# Editing a minibinder against a Magnetobacterium PilZ domain protein

The target is a type IV pilus assembly PilZ domain protein from Magnetobacterium, possibly a single domain of it. The site spans several strands, neighboring loops and one helical residue. The binder is a helical miniprotein of 83 residues.

Target sequence: MKTVAVYPSCVISLKCPECGTIDNVTNEYPPDNDFTLQCPTCTETFLVKLNHRQFFRGTIKGLVAYSLDDIKDPFAISAKSAKAVDISRCGIRLEGKMRYYSEDYEKVGNLLTLLFNIPPNKRLLKVKAEIKRVVIIGDYKFEMGLSFINPDVYIDQAIGTFLMP

Starting binder: NNDDPNSPAVKEIKQRLLKKLKKDHPDYDASSEEDRQDVIAEVKLNVIALQQYGFSDKQIIAVLKFLEEQFEITFDYAEMLAN

Here is the predicted structure of the unmutated complex.
């Protein structure tokens, strides 16, 4: 039985792996589990595997500007910066320098505004995120794990495209 | 569209970036490659923002030349402006 991988969504666009017919499957809710379909054209059955991308992380390079304030540009005086390490649809992992670390600023539960681009795209993205984890790495560096708060559809699509080019 | 490298907007950006970079790099040492690379990385993100705000390549190069003088850095303008 041939297999097709897709995201869970209310409308799933599928290409039959046998004949190439393109068809949509519409559901009231995104499916939770893998399922089988019979192609309406060639009648062959194939497995639809769900890709739960929200946990997949991809390595990303670049600098991320962040602030407790609602900033518009990465050179706002209140902005700090950190290197991106990896990204998923749910969040981003950043590495900062200890010289700029402050216990009250980089603190679990704090809400940050993030400004960054996803290479090679030069569009500057703005998203809110909550600090979920802060870890000191040796003498010079710290790491933050951040969860995105209400990323809009454009940001979610940009991340998804980056993770599955 | 204003392409003037000496416009009030370009002059304001020069001063804002200088202030921000000095705050972020208070012990900056021009003889340190690490210090120079840290400034370059931050300026790269700022160039992306300036391009999105509609500053022309000519205007951005004027900002970069100003920052080269302030930090004793040589930028690769093509790389800084490239997608």

All structures and effects on binding described here come from computational prediction, with none measured in a laboratory. Each variant is built on and compared with the best design so far, called the reference. Edits always refer to the binder.

## 1. I48V

Ile48, in the binder's second helix, rests against target Asn117 and Lys122. With valine there, the modelled interaction gets stronger, and I48V enters the reference. Val48 keeps both contacts and adds target Leu124. Removing one carbon may let this nonpolar patch settle differently.

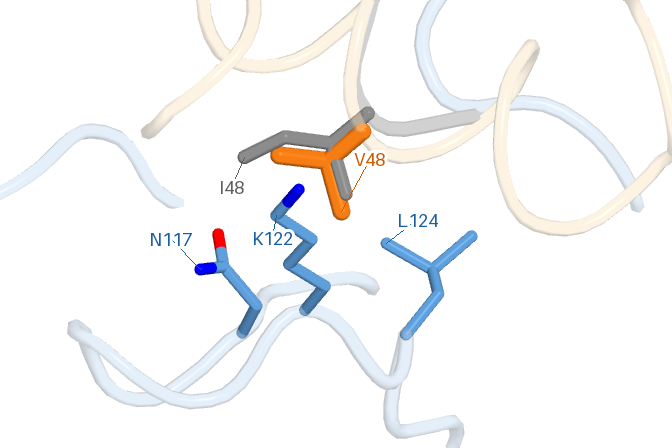
I48V beside target Asn117, Lys122 and Leu124, with the old side chain gray, the new one orange and target residues blue. Dashes in these pictures mark polar contacts in a single prediction; only those that persist from model to model count as bonds in the text.

## 2. K20E

Lys20, in the binder's first helix, lies along target Phe75, Ala76, Ile77 and Ala79 and hydrogen bonds to the Ala79 backbone. The variant is a far poorer predicted binder and is dropped. No reliable pose emerges, so its contacts are unknown. Glutamate is shorter, oppositely charged and unable to donate a hydrogen bond, which probably suits this loop badly.

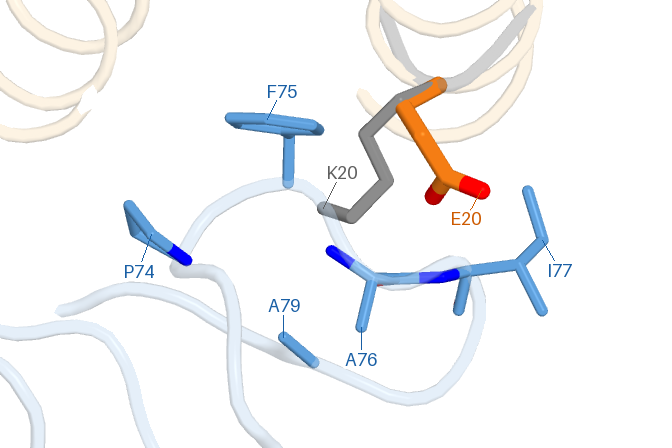
K20E laid onto the reference pose, with target Pro74, Phe75, Ala76, Ile77 and Ala79.

## 3. P26E and E42D

In the binder, loop residue Pro26 touches target Arg99, while Glu42 in the second helix grazes target Leu63 and Ser81. Together the edits are expected to reduce affinity sharply, and neither is kept. Glu26 finds no lasting partner, Asp42 remains marginal, and binder Val48 and Leu81 lose target Lys122. Losing proline's rigidity or placing aspartate in a helix could each be responsible.

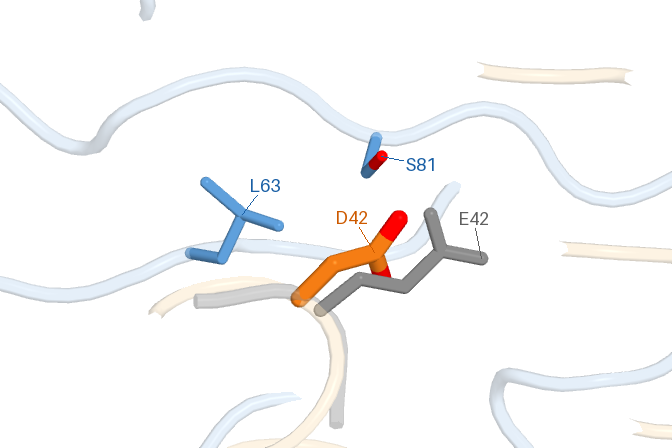
E42D with target Leu63 and Ser81.

## 4. L17M and E42Q

Binder Leu17, in the first helix, contacts target Phe75, and Glu42 only brushes target Leu63 and Ser81. This variant ranks higher, and both edits carry forward. Met17 retains the Phe75 contact, although binder Tyr53 loses its own, and Gln42 now sits against Leu63. A neutral amide may be easier to place beside leucine than a carboxylate, but methionine could also contribute.

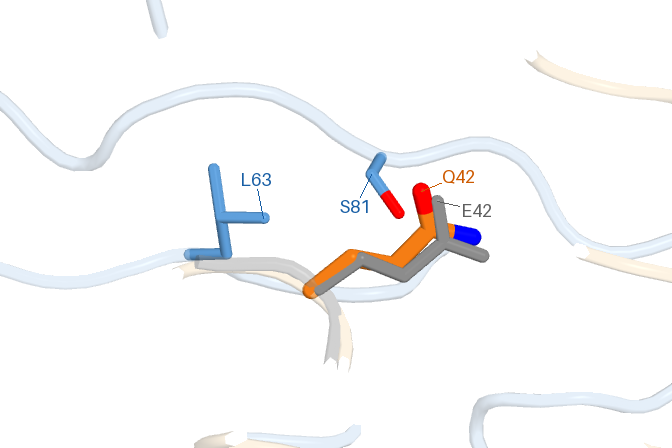
E42Q with target Leu63 and Ser81.

## 5. E34Q and L45Q

Both positions lie in the binder's second helix. Glu34 forms a salt bridge with target Lys97, and Leu45 nestles among target Leu63, Val64, Ala65, Pro74 and Phe116. The pair is computed to be strongly unfavorable, so the reference stays. Gln34 has no stable contact. Gln45 hydrogen bonds to the target backbone at Leu63 and Leu115 but packs only against Leu63 and Pro74. Either the missing salt bridge or the reduced nonpolar packing could explain the loss.

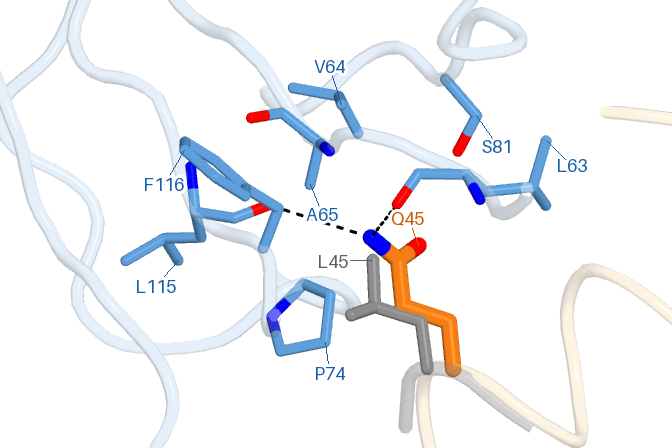
L45Q with target Leu63, Val64, Ala65, Pro74, Ser81, Leu115 and Phe116.

## 6. L45E and N83D

Binder Leu45 occupies the same nonpolar pocket, while the terminal Asn83 skims target Asn117, Pro119, Pro120 and Lys122. The modelled interaction gets much weaker, and the edits are discarded. The variant has no dependable pose. Burying a charge at position 45 is the likelier cause, though N83D is not tested separately.

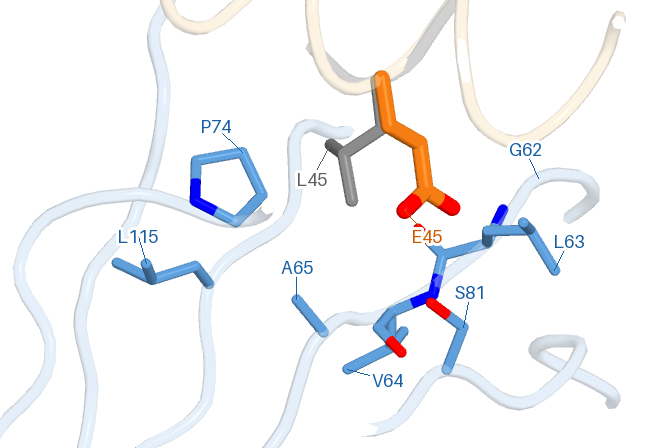
L45E laid onto the reference pose, with target Gly62, Leu63, Val64, Ala65, Pro74, Ser81 and Leu115.

## 7. V47T, V48L and F75L

Val48 now touches target Asn117 and Leu124. Its neighbor Val47 and the binder's own loop residue Phe75 make no consistent target contact. The result is a better predicted binder, and all three edits join the reference.

Leu48 contacts Asn117 and Lys122, giving up Leu124, while Thr47 and Leu75 stay out of the interface. Binder residues 79, 80 and 82 gain backbone hydrogen bonds to target Lys122, as residue 81 loses one and Leu45 loses target Phe116. A better seated binder tail may explain the gain, but no single edit can be credited.

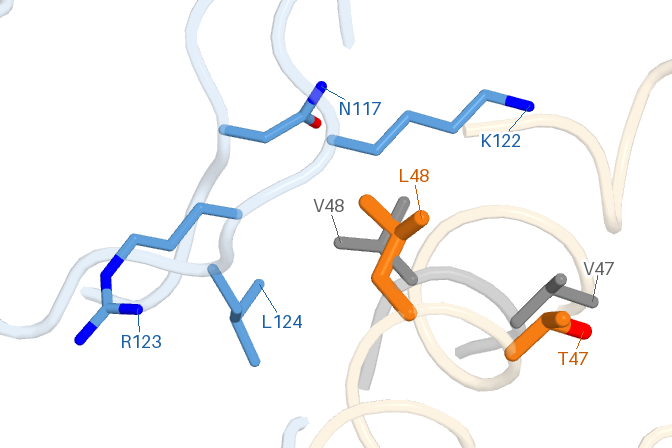
V48L and V47T with target Asn117, Lys122, Arg123 and Leu124.

## 8. E34Q

Binder Glu34, paired with target Lys97, is here edited alone. The variant ranks about level with the reference and is not adopted. Gln34 loses the salt bridge, which therefore seems dispensable, perhaps because water competes for both charges. This points to L45Q as the main problem in variant 5, although the reference has since changed.

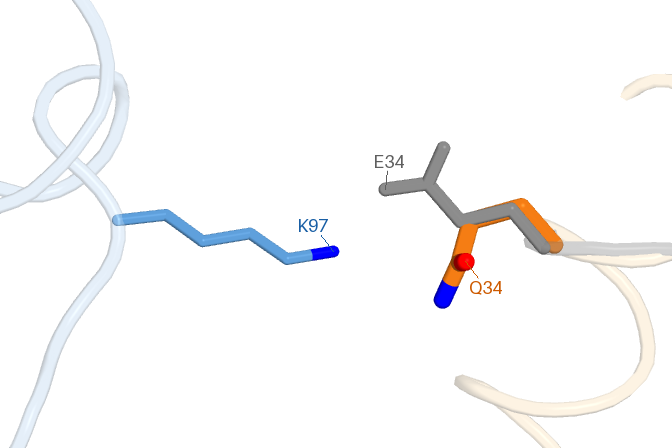
E34Q with target Lys97.

## 9. I13V and E79R

Ile13, in the binder's first helix, touches target Phe75. Glu79, in its fourth helix, hydrogen bonds through its backbone to target Lys122. Predicted affinity is essentially unchanged, and the reference stands. Val13 no longer holds Phe75, while Arg79 preserves the hydrogen bond. Charge reversal is plausibly tolerated because that bond uses the main chain.

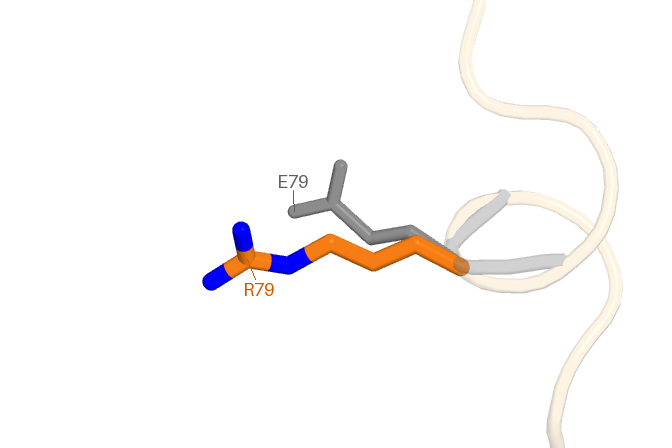
E79R, with no target residue near enough to draw.

## 10. L45A and E79I

Binder Leu45 contacts target Leu63, Val64, Ala65 and Pro74, and Glu79 has its backbone bond to target Lys122. The variant ranks far lower and is set aside. Ala45 hardly reaches Leu63, and binder residues 79 and 80 both lose their bonds to Lys122. An underfilled pocket and a loosened tail may each contribute.

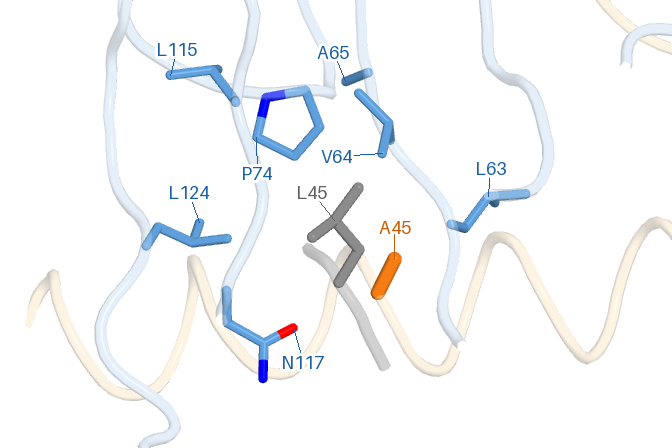
L45A with target Leu63, Val64, Ala65, Pro74, Leu115, Asn117 and Leu124.

## 11. K19L, K23F and E79Q

Lys19 and Lys23, in the binder's first helix, flank target Ile77, and Lys23 also hydrogen bonds to its backbone. Glu79 binds target Lys122 as before. The combination is computed to be roughly neutral and is not kept. Leu19 loses contact, Phe23 just brushes Ile77, and Gln79 keeps the backbone bond. Binder Lys20 picks up a hydrogen bond to the Ile77 backbone, which may compensate.

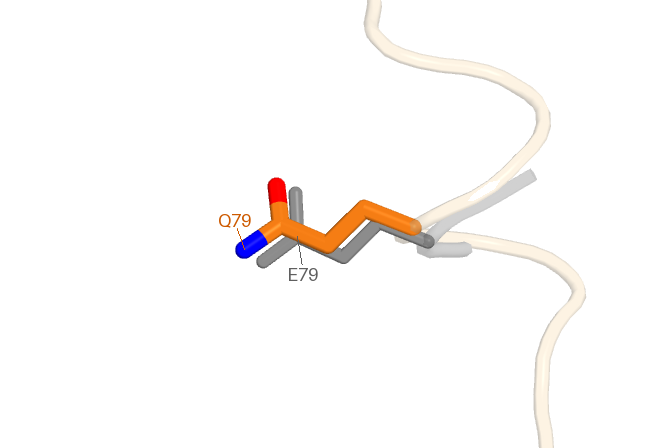
E79Q, with no target residue within drawing range.

## 12. K20R, L45Y and Y53F

Binder Lys20 lines the target's Phe75 loop, and Leu45 fills the Leu63 pocket. Tyr53, in the second helix, hydrogen bonds to target Asp73 and the Lys72 backbone. These edits are expected to reduce affinity greatly, and none is retained.

Arg20 hydrogen bonds to target Ser81 and the backbone of Pro74, Ala76 and Ala79, and Tyr45 to the backbone of Ala65 and Leu115. Phe53, lacking the hydroxyl, loses both of its bonds. Contacts with target Lys97, Asn117 and Lys122 also drop away. Larger side chains may strain the fit despite their new bonds, but the three effects cannot be separated.

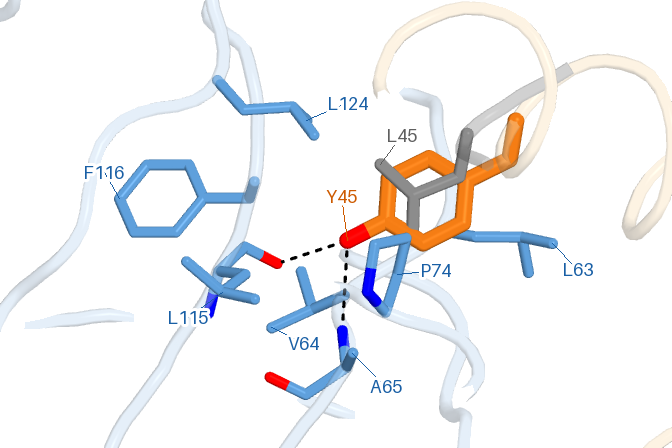
L45Y with target Leu63, Val64, Ala65, Pro74, Leu115, Phe116 and Leu124.

## 13. K20I and Y53W

Binder Lys20 and Tyr53 hold the same target loop, at Phe75 through Ala79 and at Lys72 and Asp73 respectively. The modelled interaction gets far weaker, leaving the reference in place. Ile20 scarcely meets Ile77, and Trp53 moves onto Pro74 and Phe75. Both positions lose their hydrogen bonds, suggesting that nonpolar bulk cannot replace well placed donors here.

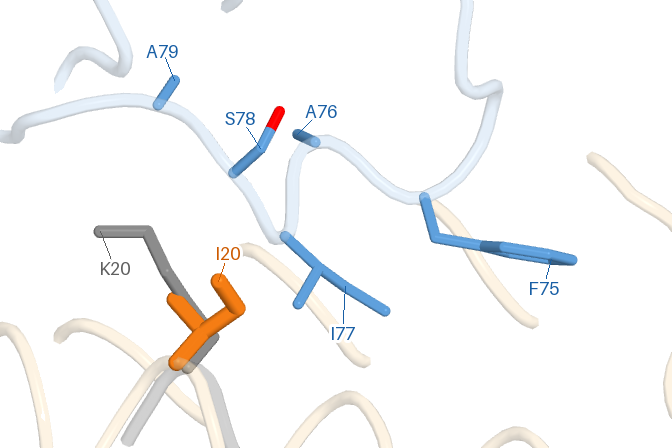
K20I with target Phe75, Ala76, Ile77, Ser78 and Ala79.

## 14. E34R

This edit reverses the charge of binder Glu34, the partner of target Lys97. The variant is a comparable predicted binder and does not replace the reference. Arg34 makes no persistent contact and can presumably turn toward solvent, consistent with the result for E34Q.

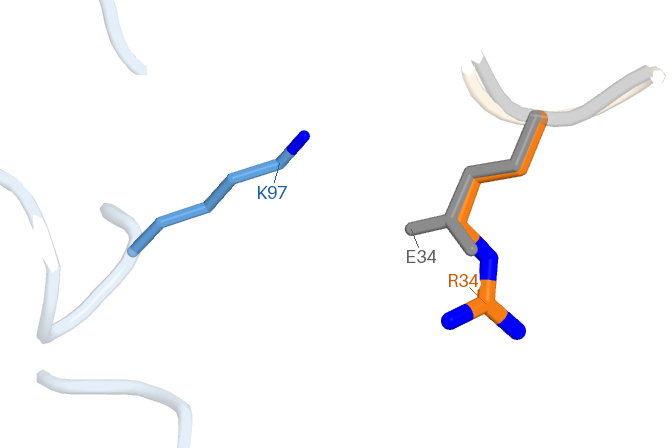
E34R with target Lys97.

## 15. L45V, Q52F and A82L

Binder Leu45 sits in its pocket, and Gln52, on the same helix, touches target Leu124 and hydrogen bonds to its backbone. Ala82, in the tail, makes a backbone bond to target Lys122. The variant ranks much lower and is dropped.

The pose shifts, placing Val45 against target Ala79, Lys80 and Ser81, and Phe52 against target Leu115, Leu124 and Lys126. Binder residues 79 and 82 lose their bonds to Lys122, and Tyr53 loses its bond to target Asp73. Disturbing several anchors at once probably unseats the helix.

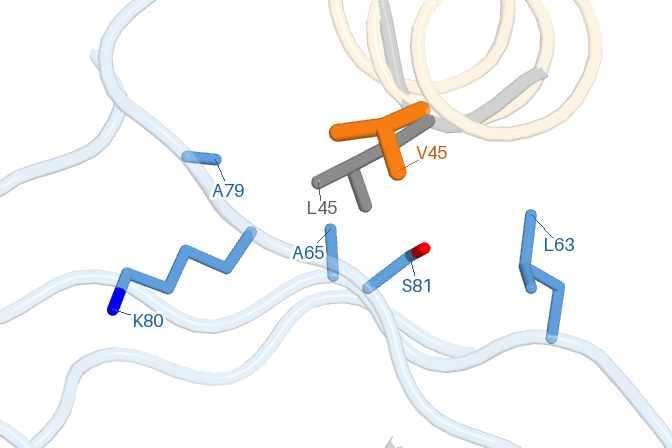
L45V with the reference binder laid onto the new pose, beside target Leu63, Ala65, Ala79, Lys80 and Ser81.

## The best design and what the target favors

Variant 7 is the best overall, carrying L17M, E42Q, V47T, I48L and F75L relative to the start. It ranks far higher than the starting binder, and its predicted interface is confident.

Final binder: NNDDPNSPAVKEIKQRMLKKLKKDHPDYDASSEEDRQDVIAQVKLNTLALQQYGFSDKQIIAVLKFLEEQFEITLDYAEMLAN

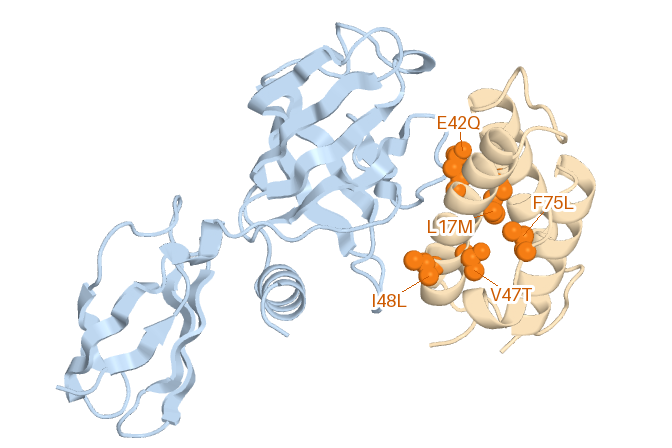
The final complex, with the target pale blue, the binder pale orange and side chains that differ from the start as orange spheres.

The predictions favor leucine at binder position 45, in the pocket formed by target Leu63, Val64, Ala65 and Pro74. Every variant with a smaller, polar, charged or aromatic residue there ranks far lower, though each includes other edits. They also favor the long chain and donor group of Lys20 along the target's Phe75 loop. Glutamate there is strongly unfavorable by itself, and variants with arginine or isoleucine also fare badly.

Around these anchors, the best design covers target Phe75 with residues including Met17 and Leu50, sets neutral Gln42 beside target Leu63, and places aliphatic Leu48 against target Asn117 and Lys122. The hydrogen bonds of binder Gln52 and Tyr53, and those from the tail's backbone to target Lys122, appear worth preserving, though none is tested alone. Binder positions 13, 19, 23 and 34 look tolerant, and position 79 accepts arginine or glutamine. Overall, the predictions argue against acidic residues at 20 or 45 and against trading close nonpolar packing for extra hydrogen bonds.